# Tuning an antibody against a Cyanovirin-N domain protein

The target is a Cyanovirin-N domain-containing protein from Penicillium.

Target sequence: MYFNESACDFQLVQDSGGTTLKAICNNEEGAGVSSDILLDEYIGNLDGSFQWGGVNFSKDARNTRLTTEGPNHQVILHSELKNLSGDYVGDHLDLSPYITNTNGTLHFAHEDP

Starting antibody Fv, numbered sequentially along each chain: VH: QVQLVQSGAEVKKPGSSVKVSCKASGGSLRHLIISWVRQAPGQGLEWMGWIFRSNGTTNYAQKFQGRVIITADESSNTAYMELNSLKSEDTAVYYCAKEFIFPPPIPGGPQIVVLDIWGQGTMVTVSS VL: DIVLTQTPLSLPVSLGDQASISCRSSQSLVVSGGINFLHWYLQKPGQSPKLLIYKASNRASGVPDRFSGSGSGTDFTLKISRVEAEDLGVYFCSQSNFELPITFGAGTKLELK

In silico complex, binder last:
Amino acid sequence: MYFNESACDFQLVQDSGGTTLKAICNNEEGAGVSSDILLDEYIGNLDGSFQWGGVNFSKDARNTRLTTEGPNHQVILHSELKNLSGDYVGDHLDLSPYITNTNGTLHFAHEDP
Amino acid sequence: QVQLVQSGAEVKKPGSSVKVSCKASGGSLRHLIISWVRQAPGQGLEWMGWIFRSNGTTNYAQKFQGRVIITADESSNTAYMELNSLKSEDTAVYYCAKEFIFPPPIPGGPQIVVLDIWGQGTMVTVSS
Amino acid sequence: DIVLTQTPLSLPVSLGDQASISCRSSQSLVVSGGINFLHWYLQKPGQSPKLLIYKASNRASGVPDRFSGSGSGTDFTLKISRVEAEDLGVYFCSQSNFELPITFGAGTKLELK
């Protein structure tokens, strides 16, 4: 189940360690519990584009934000990312297929082939 | 789930060029890395290069540097591999494959890669 | 480039046999943390290759547990505990990380006697 179907109140928190996604996630008992996940553990920057399976995209990022878009209310990460030429270029990444809610806890999906 | 569908078989003369397409369905190529691998009849697999669709970055195997051009078109969700100055030894099945990239096991370390989804292959025959 | 040498190149078997395939690398494939960037693919007759084993010993999704990978550094082994008809084809070892050219072994054809 995609996390956007069982979680709400999405927020980003940015600090020196990177960008953390926070949400209120339904657990198996139907209660909403707080969970967070550090996006920099699986998202990097390859020449100004988000790289799933990379790390530390936040190091050379600015104006990082979330939107909810499209017919399935996909949760989209937006940022301006520094490319190899030193220019910041905009990119977006749909997080919905890459993050899951398991019993109130956010996890990265597709960690294994 | 992403699927990769390639263009049909081609017969070419020596000295000509071939351009093989690899169309993605079930997902966008935007943040995917697409590798190209060939296999001569009865032979092993030979990696040719990859493209990162989002920014067009390419990396070519040294054997093919100067002869291969890998491109992608976001509007058609298709990657392409063009091989120039064909010889009979270029007769092979050409595959596109999606890379699956693992985060580095240690910060700053190398990222491990596998080819998890493959196209069906495109036979290219070069004969005089 | 890293050269991978597979032995044997042809492995005739009867159904139900145990099979063992060797892959030797010209350079060590271990990275910090003991992780090896050595993988195995199976190409069944008339099909594209499919990922079988990654990081030396991990089975890809849907791969039966009769397949096992082992080894570290320069010497790696793929074992099939009981060969079934669907296991026939060509097995390739491969090394790949994002920073190096991907290379493959020459392949081992698993075929009926």
């Amino acid at each position: 189940m995609y996390f956007n179907e069982s979680a709400c109140d999405f927020q980003l928190v940015q600090d020196s360690g990177g960008t953390t996604l926070k949400a209120i996630c339904n657990n198996e008992e139907g209660a909403g519990v707080s969970s967070d996940i550090l996006l920099d553990e699986y998202i990097g920057n390859l020449d100004g584009s988000f790289q799933w399976g990379g790390v530390n995209f936040s190091k050379d990022a600015r104006n990082t934000r979330l939107t909810t878009e499209g017919p399935n209310h996909q949760v989209i990460l937006h940022s301006e990312l520094k490319n190899l030429s030193g220019d910041y270029v905009g990119d977006h990444l749909d997080l919905s297929p890459y993050i899951t809610n398991t019993n109130g806890t956010l996890h990265f999906a597709h960690e294994d082939p | 789930q992403v699927q990769l569908v390639q263009s049909g078989a081609e017969v070419k003369k020596p000295g000509s060029s071939v351009k093989v397409s690899c169309k993605a369905s079930g997902g966008s190529l935007r943040h995917l890395i697409i590798s190209w691998v060939r296999q001569a009849p009865g032979q092993g697999l030979e990696w040719m290069g990859w493209i990162f669709r989002s920014n067009g970055t390419t990396n070519y195997a040294q054997k093919f540097q100067g002869r291969v051009i890998i491109t992608a078109d976001e509007s058609s969700n298709t990657a392409y591999m063009e091989l120039n100055s064909l010889k009979s030894e270029d007769t092979a099945v050409y595959y596109c494959a999606k890379e699956f990239i693992f985060p580095p096991p240690i910060p700053g370390g190398p990222q491990i890669v596998v080819l998890d989804i493959w196209g069906q292959g495109t036979m290219v025959t070069v004969s005089s | 480039d890293i050269v991978l040498t597979q032995t044997p190149l042809s492995l005739p078997v009867s159904l139900g046999d145990q099979a063992s395939i060797s892959c030797r690398s010209s350079q060590s494939l271990v990275v910090s943390g003991g992780i090896n960037f050595l993988h195995w693919y199976l190409q069944k007759p008339g099909q594209s290759p499919k990922l079988l084993i990654y990081k030396a010993s991990n089975r890809a999704s849907g791969v039966p547990d009769r397949f096992s990978g082992s080894g570290s550094g320069t010497d790696f082994t793929l074992k099939i505990s009981r060969v079934e008809a669907e296991d026939l084809g060509v097995y390739f070892c491969s090394q790949s990380n994002f920073e190096l050219p991907i290379t493959f072994g020459a392949g081992t054809k698993l075929e009926l006697k």

All structures and binding effects described here are computed, not measured.

## Trial 1: Heavy-chain 54, light-chain 61

Heavy-chain Ser54 to Leu replaces a hydrogen-bond partner of target Ser49, while light-chain Ser61 to Gly alters a residue whose backbone bonds to that of target Pro113. Our calculations indicate that the pair disfavors complex formation, so the starting design remains the baseline.

Gly61 keeps the backbone bond, but Leu54 finds no lasting contact. A small polar side chain may suit position 54 better.

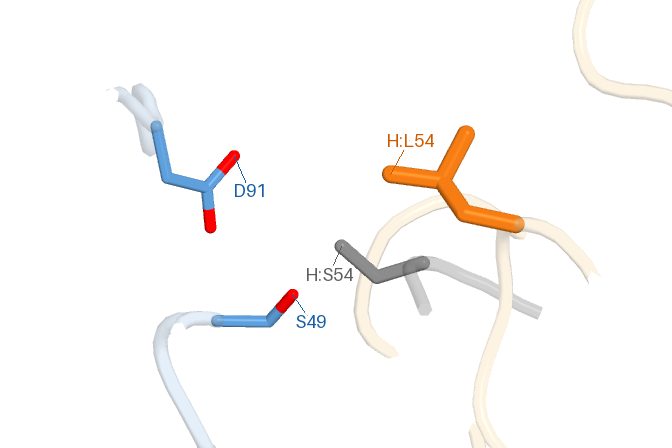
Heavy-chain Ser54 to Leu near target Ser49 and Asp91, with the old side chain gray, the new one orange and target residues blue. The close-ups each come from a single predicted structure, whose polar contacts are dashed; the text goes by what most predictions agree on, which may be fewer bonds.

## Trial 2: Heavy-chain 55, 100 and 102

The heavy-chain changes are Asn55 to Ser, Phe100 to Tyr and Phe102 to Leu. Asn55 hydrogen-bonds to the backbone of target Leu46 and Asp47. Phe100 lies along the target's tail, His110 through Pro113, and Phe102 also meets Pro113. Swapped into the baseline, these changes are predicted to impair binding severely.

No reliable bound structure emerges. Serine may be too short to reach the target backbone, though either ring change could also be responsible.

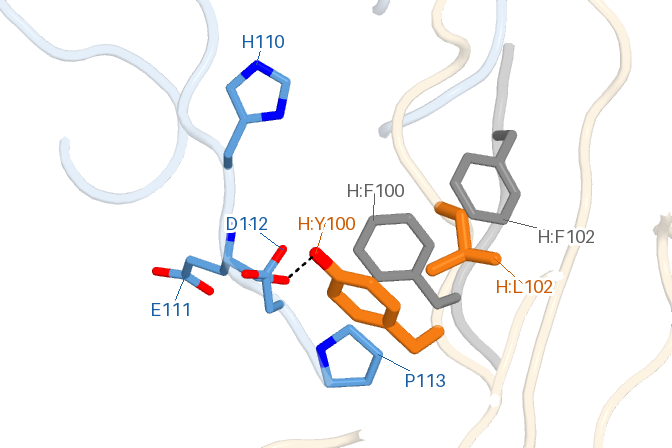
Heavy-chain Phe100 to Tyr and Phe102 to Leu beside target His110 through Pro113.

## Trial 3: Heavy-chain 31, 55 and 111

Heavy-chain Asn55 to Ser now accompanies His31 to Asn and Gln111 to Pro. His31 nestles against target Phe50, Asp91 and Leu93, hydrogen-bonding to Asp91 and the His92 backbone. Gln111 bonds to the backbone of target Gly53. From what the model says, the trio likely diminishes binding greatly.

The antibody's placement becomes uncertain. Plausibly, asparagine cannot match histidine's fit, and proline lacks glutamine's hydrogen-bonding amide.

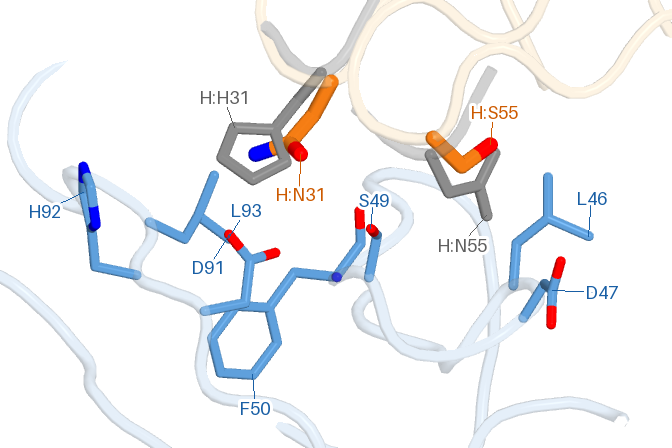
Heavy-chain His31 to Asn and Asn55 to Ser, overlaid on the earlier pose near target Leu46, Asp47, Phe50 and Asp91.

## Trial 4: Heavy-chain 116, light-chain 61 and 98

Heavy-chain Asp116 to Trp joins light-chain Ser61 to Ile and Phe98 to Leu. Asp116 grazes target Pro113, Ser61's backbone partner, and Phe98 brushes target Leu46 and Gln51. With these changes, the antibody is expected to bind far less avidly.

The model cannot settle on a complex. Extra bulk around the target's tail is one possible cause.

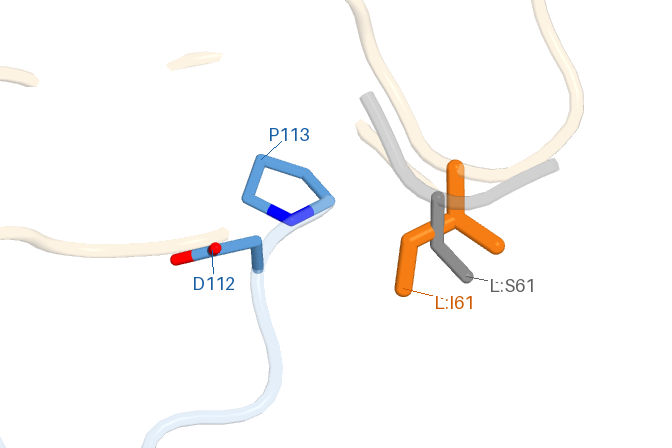
Light-chain Ser61 to Ile beside target Asp112 and Pro113.

## Trial 5: Position 54 of both chains

Heavy-chain Ser54 to His alters the partner of target Ser49. Light-chain Tyr54 to Lys replaces a framework residue that rests on target Pro113 and hydrogen-bonds to Asp112. The variant's predicted affinity is far lower than the baseline's.

There is no dependable structure to inspect. Aromatic rings stack well against proline, and a positive charge near the acidic tail may be a poor substitute.

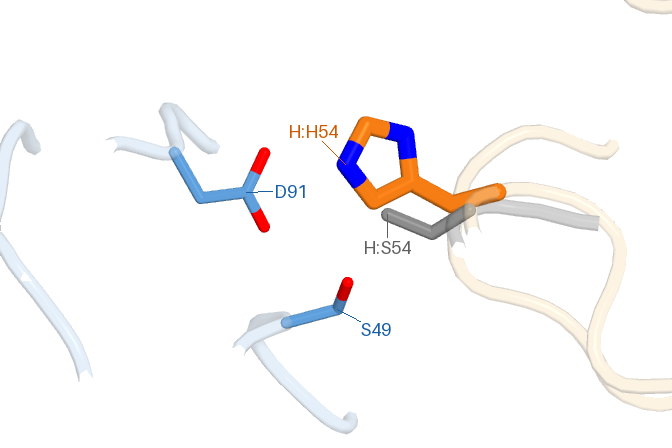
Heavy-chain Ser54 to His near target Ser49 and Asp91.

## Trial 6: Heavy-chain 32, 101 and 106

The heavy chain takes Leu32 to Glu, Ile101 to Leu and Ile106 to Ser. Ile101 skims target Gln51, Trp52 and Gly53, while the others have no persistent contact. This yields a binder predicted to grip more firmly, and it becomes the baseline.

Glu32 leans on target Trp52 and hydrogen-bonds to Tyr98, while Leu101 settles against target Gly53. Heavy-chain His31 gains a backbone bond with target Trp52, and light-chain Tyr54 loses its bond to target Asp112. A carboxylate is a good partner for a tyrosine hydroxyl, so Glu32 may contribute, but its effect is not isolated.

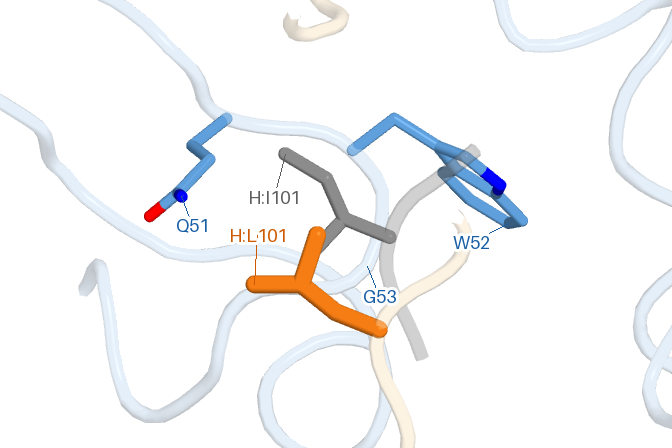
Heavy-chain Ile101 to Leu beside target Gln51, Trp52 and Gly53.

## Trial 7: Heavy-chain 28, 31 and 55

The heavy-chain changes are Ser28 to Tyr, His31 to Trp and Asn55 to Trp. Ser28 just reaches target Tyr98, His31 engages target Phe50, Trp52, His92 and Leu93, and Asn55 holds the target backbone at Leu46 and Asp47. Our calculations indicate that the set strongly disfavors complex formation.

No convincing arrangement is found, perhaps because large rings crowd sites where smaller residues hydrogen-bond to the target backbone.

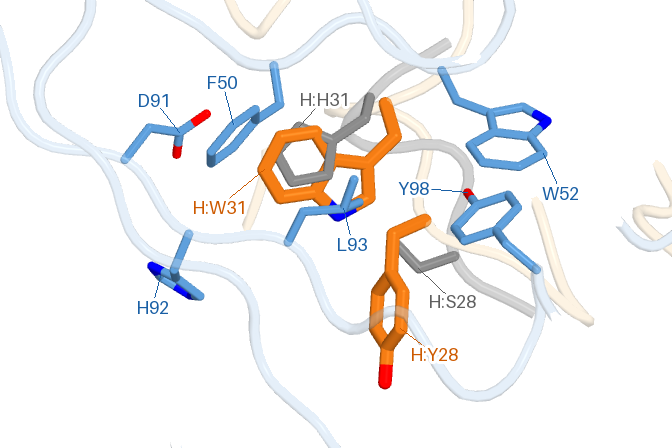
Heavy-chain His31 to Trp and Ser28 to Tyr, overlaid on the earlier pose near target Phe50, Trp52, His92 and Tyr98.

## Trial 8: Heavy-chain 104 and 116, light-chain 54

Heavy-chain Pro104 to Arg and Asp116 to Asn come with light-chain Tyr54 to Asn. Pro104 sits against target Val55, and Tyr54 against target Pro113, which Asp116 grazes. Swapped into the baseline, the changes sharply impair modelled binding.

Arg104 still meets Val55 and Asn116 closes on Pro113, but Asn54 hardly reaches it. Heavy-chain His31 and Glu32 lose their Trp52 interactions, and Phe100 leaves target Asp112. Removing the tyrosine ring or the rigid proline may loosen the wider interface.

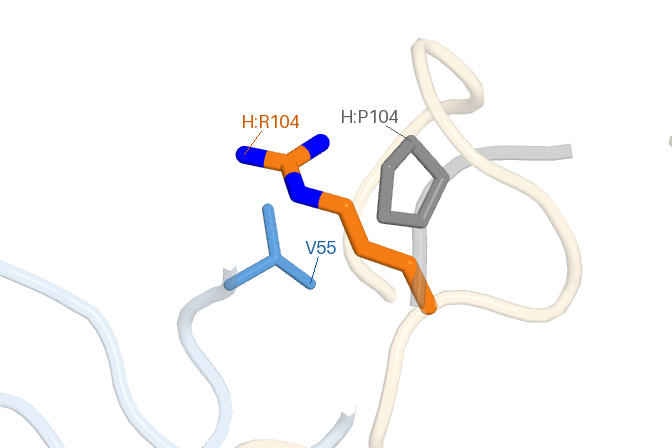
Heavy-chain Pro104 to Arg beside target Val55.

## Trial 9: Heavy-chain 54 and 102

Heavy-chain Ser54 to Asn and Phe102 to Leu alter the partners of target Ser49 and Pro113, respectively. From what the model says, the pair likely diminishes binding substantially.

Yet Asn54 hydrogen-bonds to both target Ser49 and Asp91, Leu102 still touches Pro113, and heavy-chain Arg30 gains a bond to target His92. The contacts do not explain this loss: extra hydrogen bonds are no guarantee of improvement.

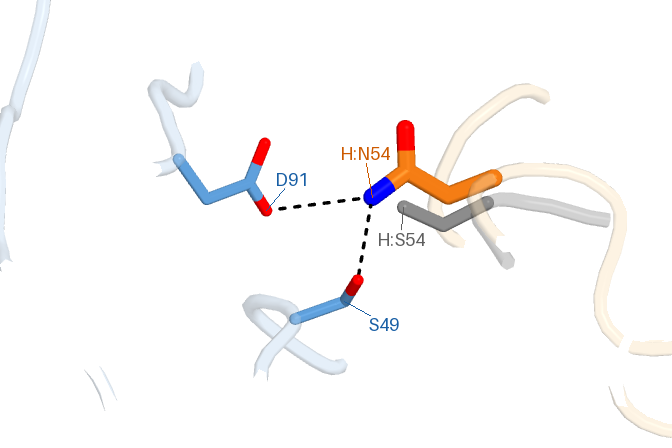
Heavy-chain Ser54 to Asn near target Ser49 and Asp91.

## Trial 10: Heavy-chain 52, light-chain 54 and 61

Heavy-chain Phe52 to Ser replaces a ring lying across target Leu46, Ser49 and Gln51. Light-chain Tyr54 to Ala and Ser61 to Asp alter partners of target Pro113. With these changes, the model suggests, the antibody may well bind much less avidly.

The binding geometry is unresolved. Losing both rings probably strips away useful nonpolar surface, and Asp61 could repel the target's acidic tail.

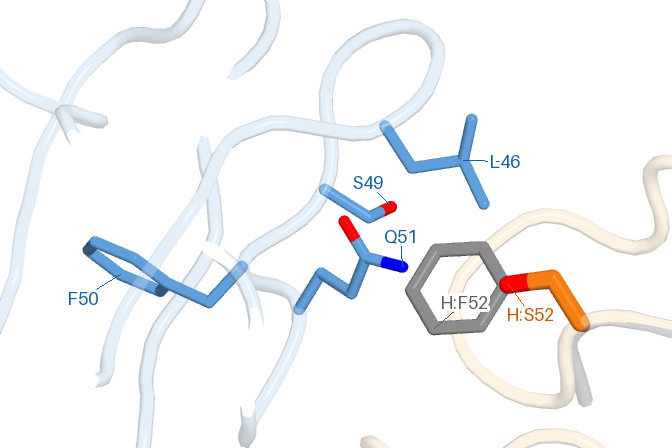
Heavy-chain Phe52 to Ser, overlaid on the earlier pose near target Leu46, Ser49 and Gln51.

## Trial 11: Heavy-chain 57, 100 and 101

The heavy chain takes Thr57 to Lys, Phe100 to Leu and Leu101 to Ile, the last restoring the starting residue. Thr57 hydrogen-bonds to target Asp47, Phe100 lines the target's tail, and Leu101 touches target Gly53. The variant's computed affinity is higher, making it the new baseline.

Lys57 lies against target Leu46, while Leu100 keeps Pro113 and Ile101 keeps Gly53. Elsewhere, heavy-chain His31, Pro103 and Gln111 gain contacts with target Asp91, Gly53 and Gln51, respectively. The Trp52 interactions lapse, and heavy-chain Phe52 leaves Gln51. Lysine may suit this spot by offering a nonpolar stem to Leu46 and a charge near Asp47, though the changes cannot be credited separately.

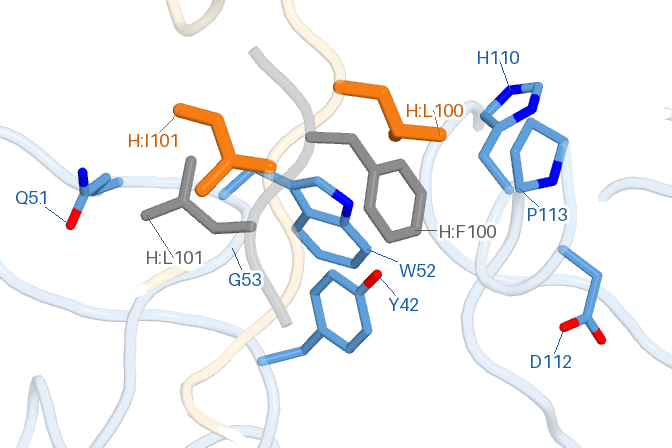
Heavy-chain Phe100 to Leu and Leu101 to Ile near target Gly53, His110 and Pro113.

## Trial 12: Heavy-chain 31, 101 and 111

Heavy-chain His31 to Asn and Gln111 to Pro are combined with Ile101 to Phe. His31 contacts target Phe50 and Asp91 through Leu93, Ile101 meets target Gly53, and Gln111 bonds to target Gln51 and Gly53. The result is a binder predicted to grip far less firmly.

No trustworthy complex appears. The echo of trial 3 suggests that His31, Gln111 or both are important.

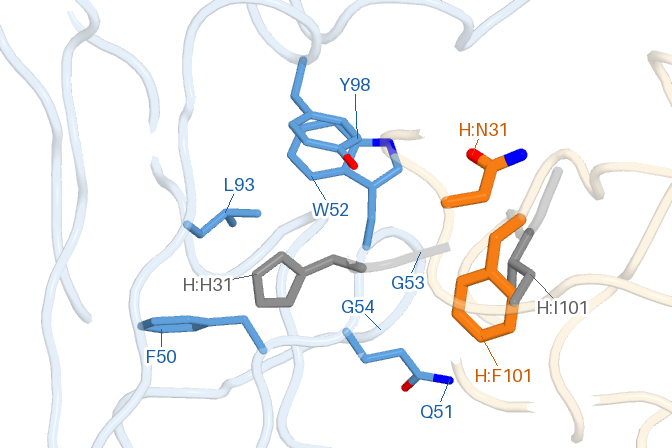
Heavy-chain His31 to Asn and Ile101 to Phe, overlaid on the earlier pose near target Phe50, Gly53 and Leu93.

## Trial 13: Heavy-chain 52, light-chain 59

Heavy-chain Phe52 to Glu replaces the ring over target Leu46 and Ser49, and light-chain Arg59 to Lys alters a residue that skims target Pro113. Our calculations indicate that the pair heavily disfavors complex formation.

The model cannot place the antibody reliably. Since the light-chain change is conservative, the likelier cause is a charge where Leu46 had a hydrophobic partner, also lost in trial 10.

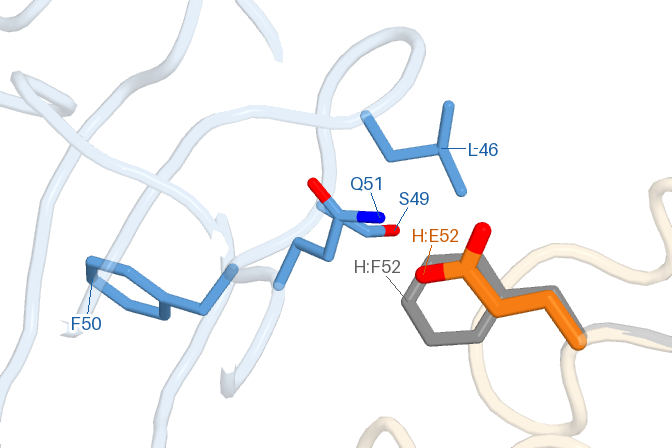
Heavy-chain Phe52 to Glu, overlaid on the earlier pose near target Leu46 and Ser49.

## Trial 14: Heavy-chain 34 and 53

Heavy-chain Ile34 to Val and Arg53 to Leu affect residues with no sustained target contact. Swapped into the baseline, the pair boosts predicted binding and is carried forward.

Neither new residue engages the target, although heavy-chain Arg30 regains its starting contact with target His92. The benefit may be indirect, through the shape of the binding loops.

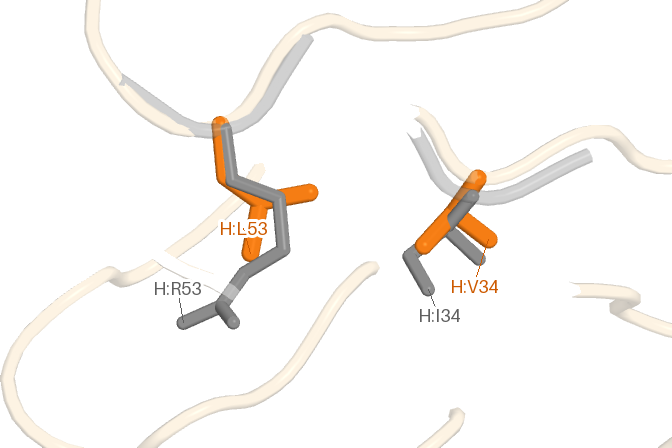
Heavy-chain Ile34 to Val and Arg53 to Leu, with no target residue close enough to draw.

## Trial 15: Heavy-chain 31, 55 and 101

The heavy-chain changes are His31 to Tyr, Asn55 to Ile and Ile101 to Phe. His31 bonds to target Asp91 and His92, Asn55 bonds to target Leu46 and Asp47, and Ile101 touches target Gly53. From what the model says, the set likely weakens binding greatly.

Tyr31 adds contact with target Trp52 but lacks the Asp91 bond. Ile55 touches Asp47 without hydrogen bonding, and Phe101 stays on Gly53. Heavy-chain Arg30, Glu32 and Pro103 lose their interactions with target His92, Tyr98 and Gly53, respectively. Added bulk apparently cannot replace well-placed polar groups.

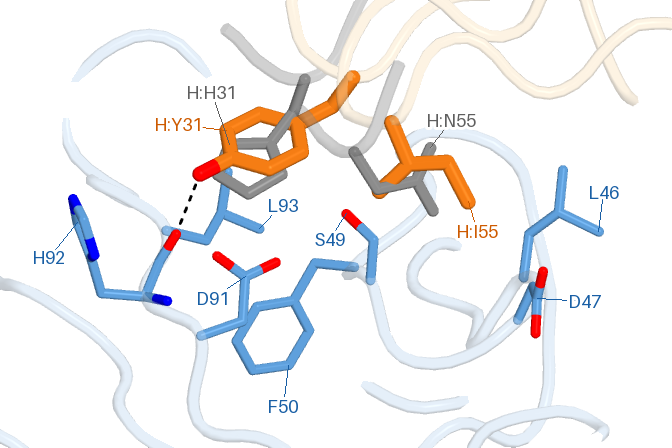
Heavy-chain His31 to Tyr and Asn55 to Ile near target Asp47, Phe50, Asp91 and His92.

## Trial 16: Heavy-chain 111, light-chain 61

Heavy-chain Gln111 to Val replaces the hydrogen-bond partner of target Gln51 and Gly53, and light-chain Ser61 to Gln alters the backbone partner of target Pro113. With both, the antibody is expected to bind far less avidly.

Val111 only brushes Gly53. Gln61 keeps its backbone bond, rests on Pro113 and bonds to the target Asp112 backbone. Heavy-chain Asn55 gains a bond to target Ser49, and Pro103 trades target Gly53 for His110. Losing Gln111's bonds may outweigh these gains.

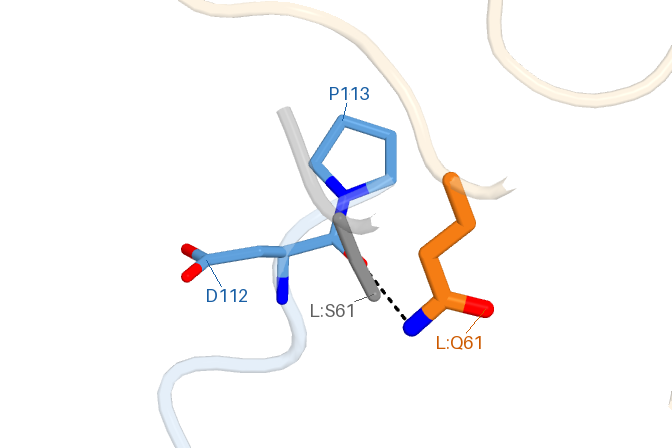
Light-chain Ser61 to Gln beside target Asp112 and Pro113.

## What this target wants

The best design comes from trial 14 and is predicted to bind far better than the start. Its net changes are all heavy-chain: Leu32 to Glu, Ile34 to Val, Arg53 to Leu, Thr57 to Lys, Phe100 to Leu and Ile106 to Ser.

Final sequence: VH: QVQLVQSGAEVKKPGSSVKVSCKASGGSLRHEIVSWVRQAPGQGLEWMGWIFLSNGKTNYAQKFQGRVIITADESSNTAYMELNSLKSEDTAVYYCAKELIFPPPSPGGPQIVVLDIWGQGTMVTVSS VL: DIVLTQTPLSLPVSLGDQASISCRSSQSLVVSGGINFLHWYLQKPGQSPKLLIYKASNRASGVPDRFSGSGSGTDFTLKISRVEAEDLGVYFCSQSNFELPITFGAGTKLELK

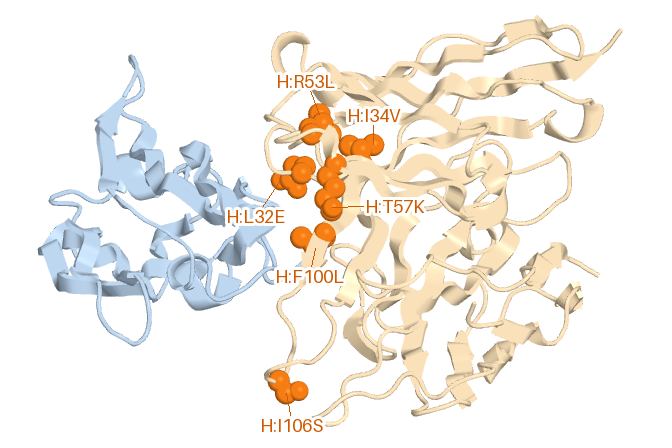
The final complex, with the target pale blue, the antibody pale orange and side chains that differ from the start as orange spheres.

Every trial combines changes, so preferences at single positions are inferences. On the heavy chain, the predictions favor polar side chains with the reach to meet specific partners. Arg30 and His31 engage target Asp91 and His92, Glu32 meets target Tyr98, and a small Ser54 meets target Ser49. Asn55 holds the target backbone at Leu46 and Asp47, and Gln111 bonds to target Gln51 and Gly53. In the final model, Lys57 forms a salt bridge with target Asp47.

They also favor nonpolar cover. Heavy-chain Phe52 and light-chain Phe98 lie over target Leu46, and heavy-chain Pro103 and Pro104 rest on target Tyr42 and Val55. Target Pro113 is cradled by heavy-chain Leu100 and Phe102 with light-chain Leu51 and Tyr54, while light-chain Ser61 holds its backbone.

The predictions argue against replacing heavy-chain His31, Asn55 or Gln111, enlarging heavy-chain Ser54, or removing the rings of heavy-chain Phe52, heavy-chain Phe102 or light-chain Tyr54. What they reward is keeping that core while adjusting the residues around it.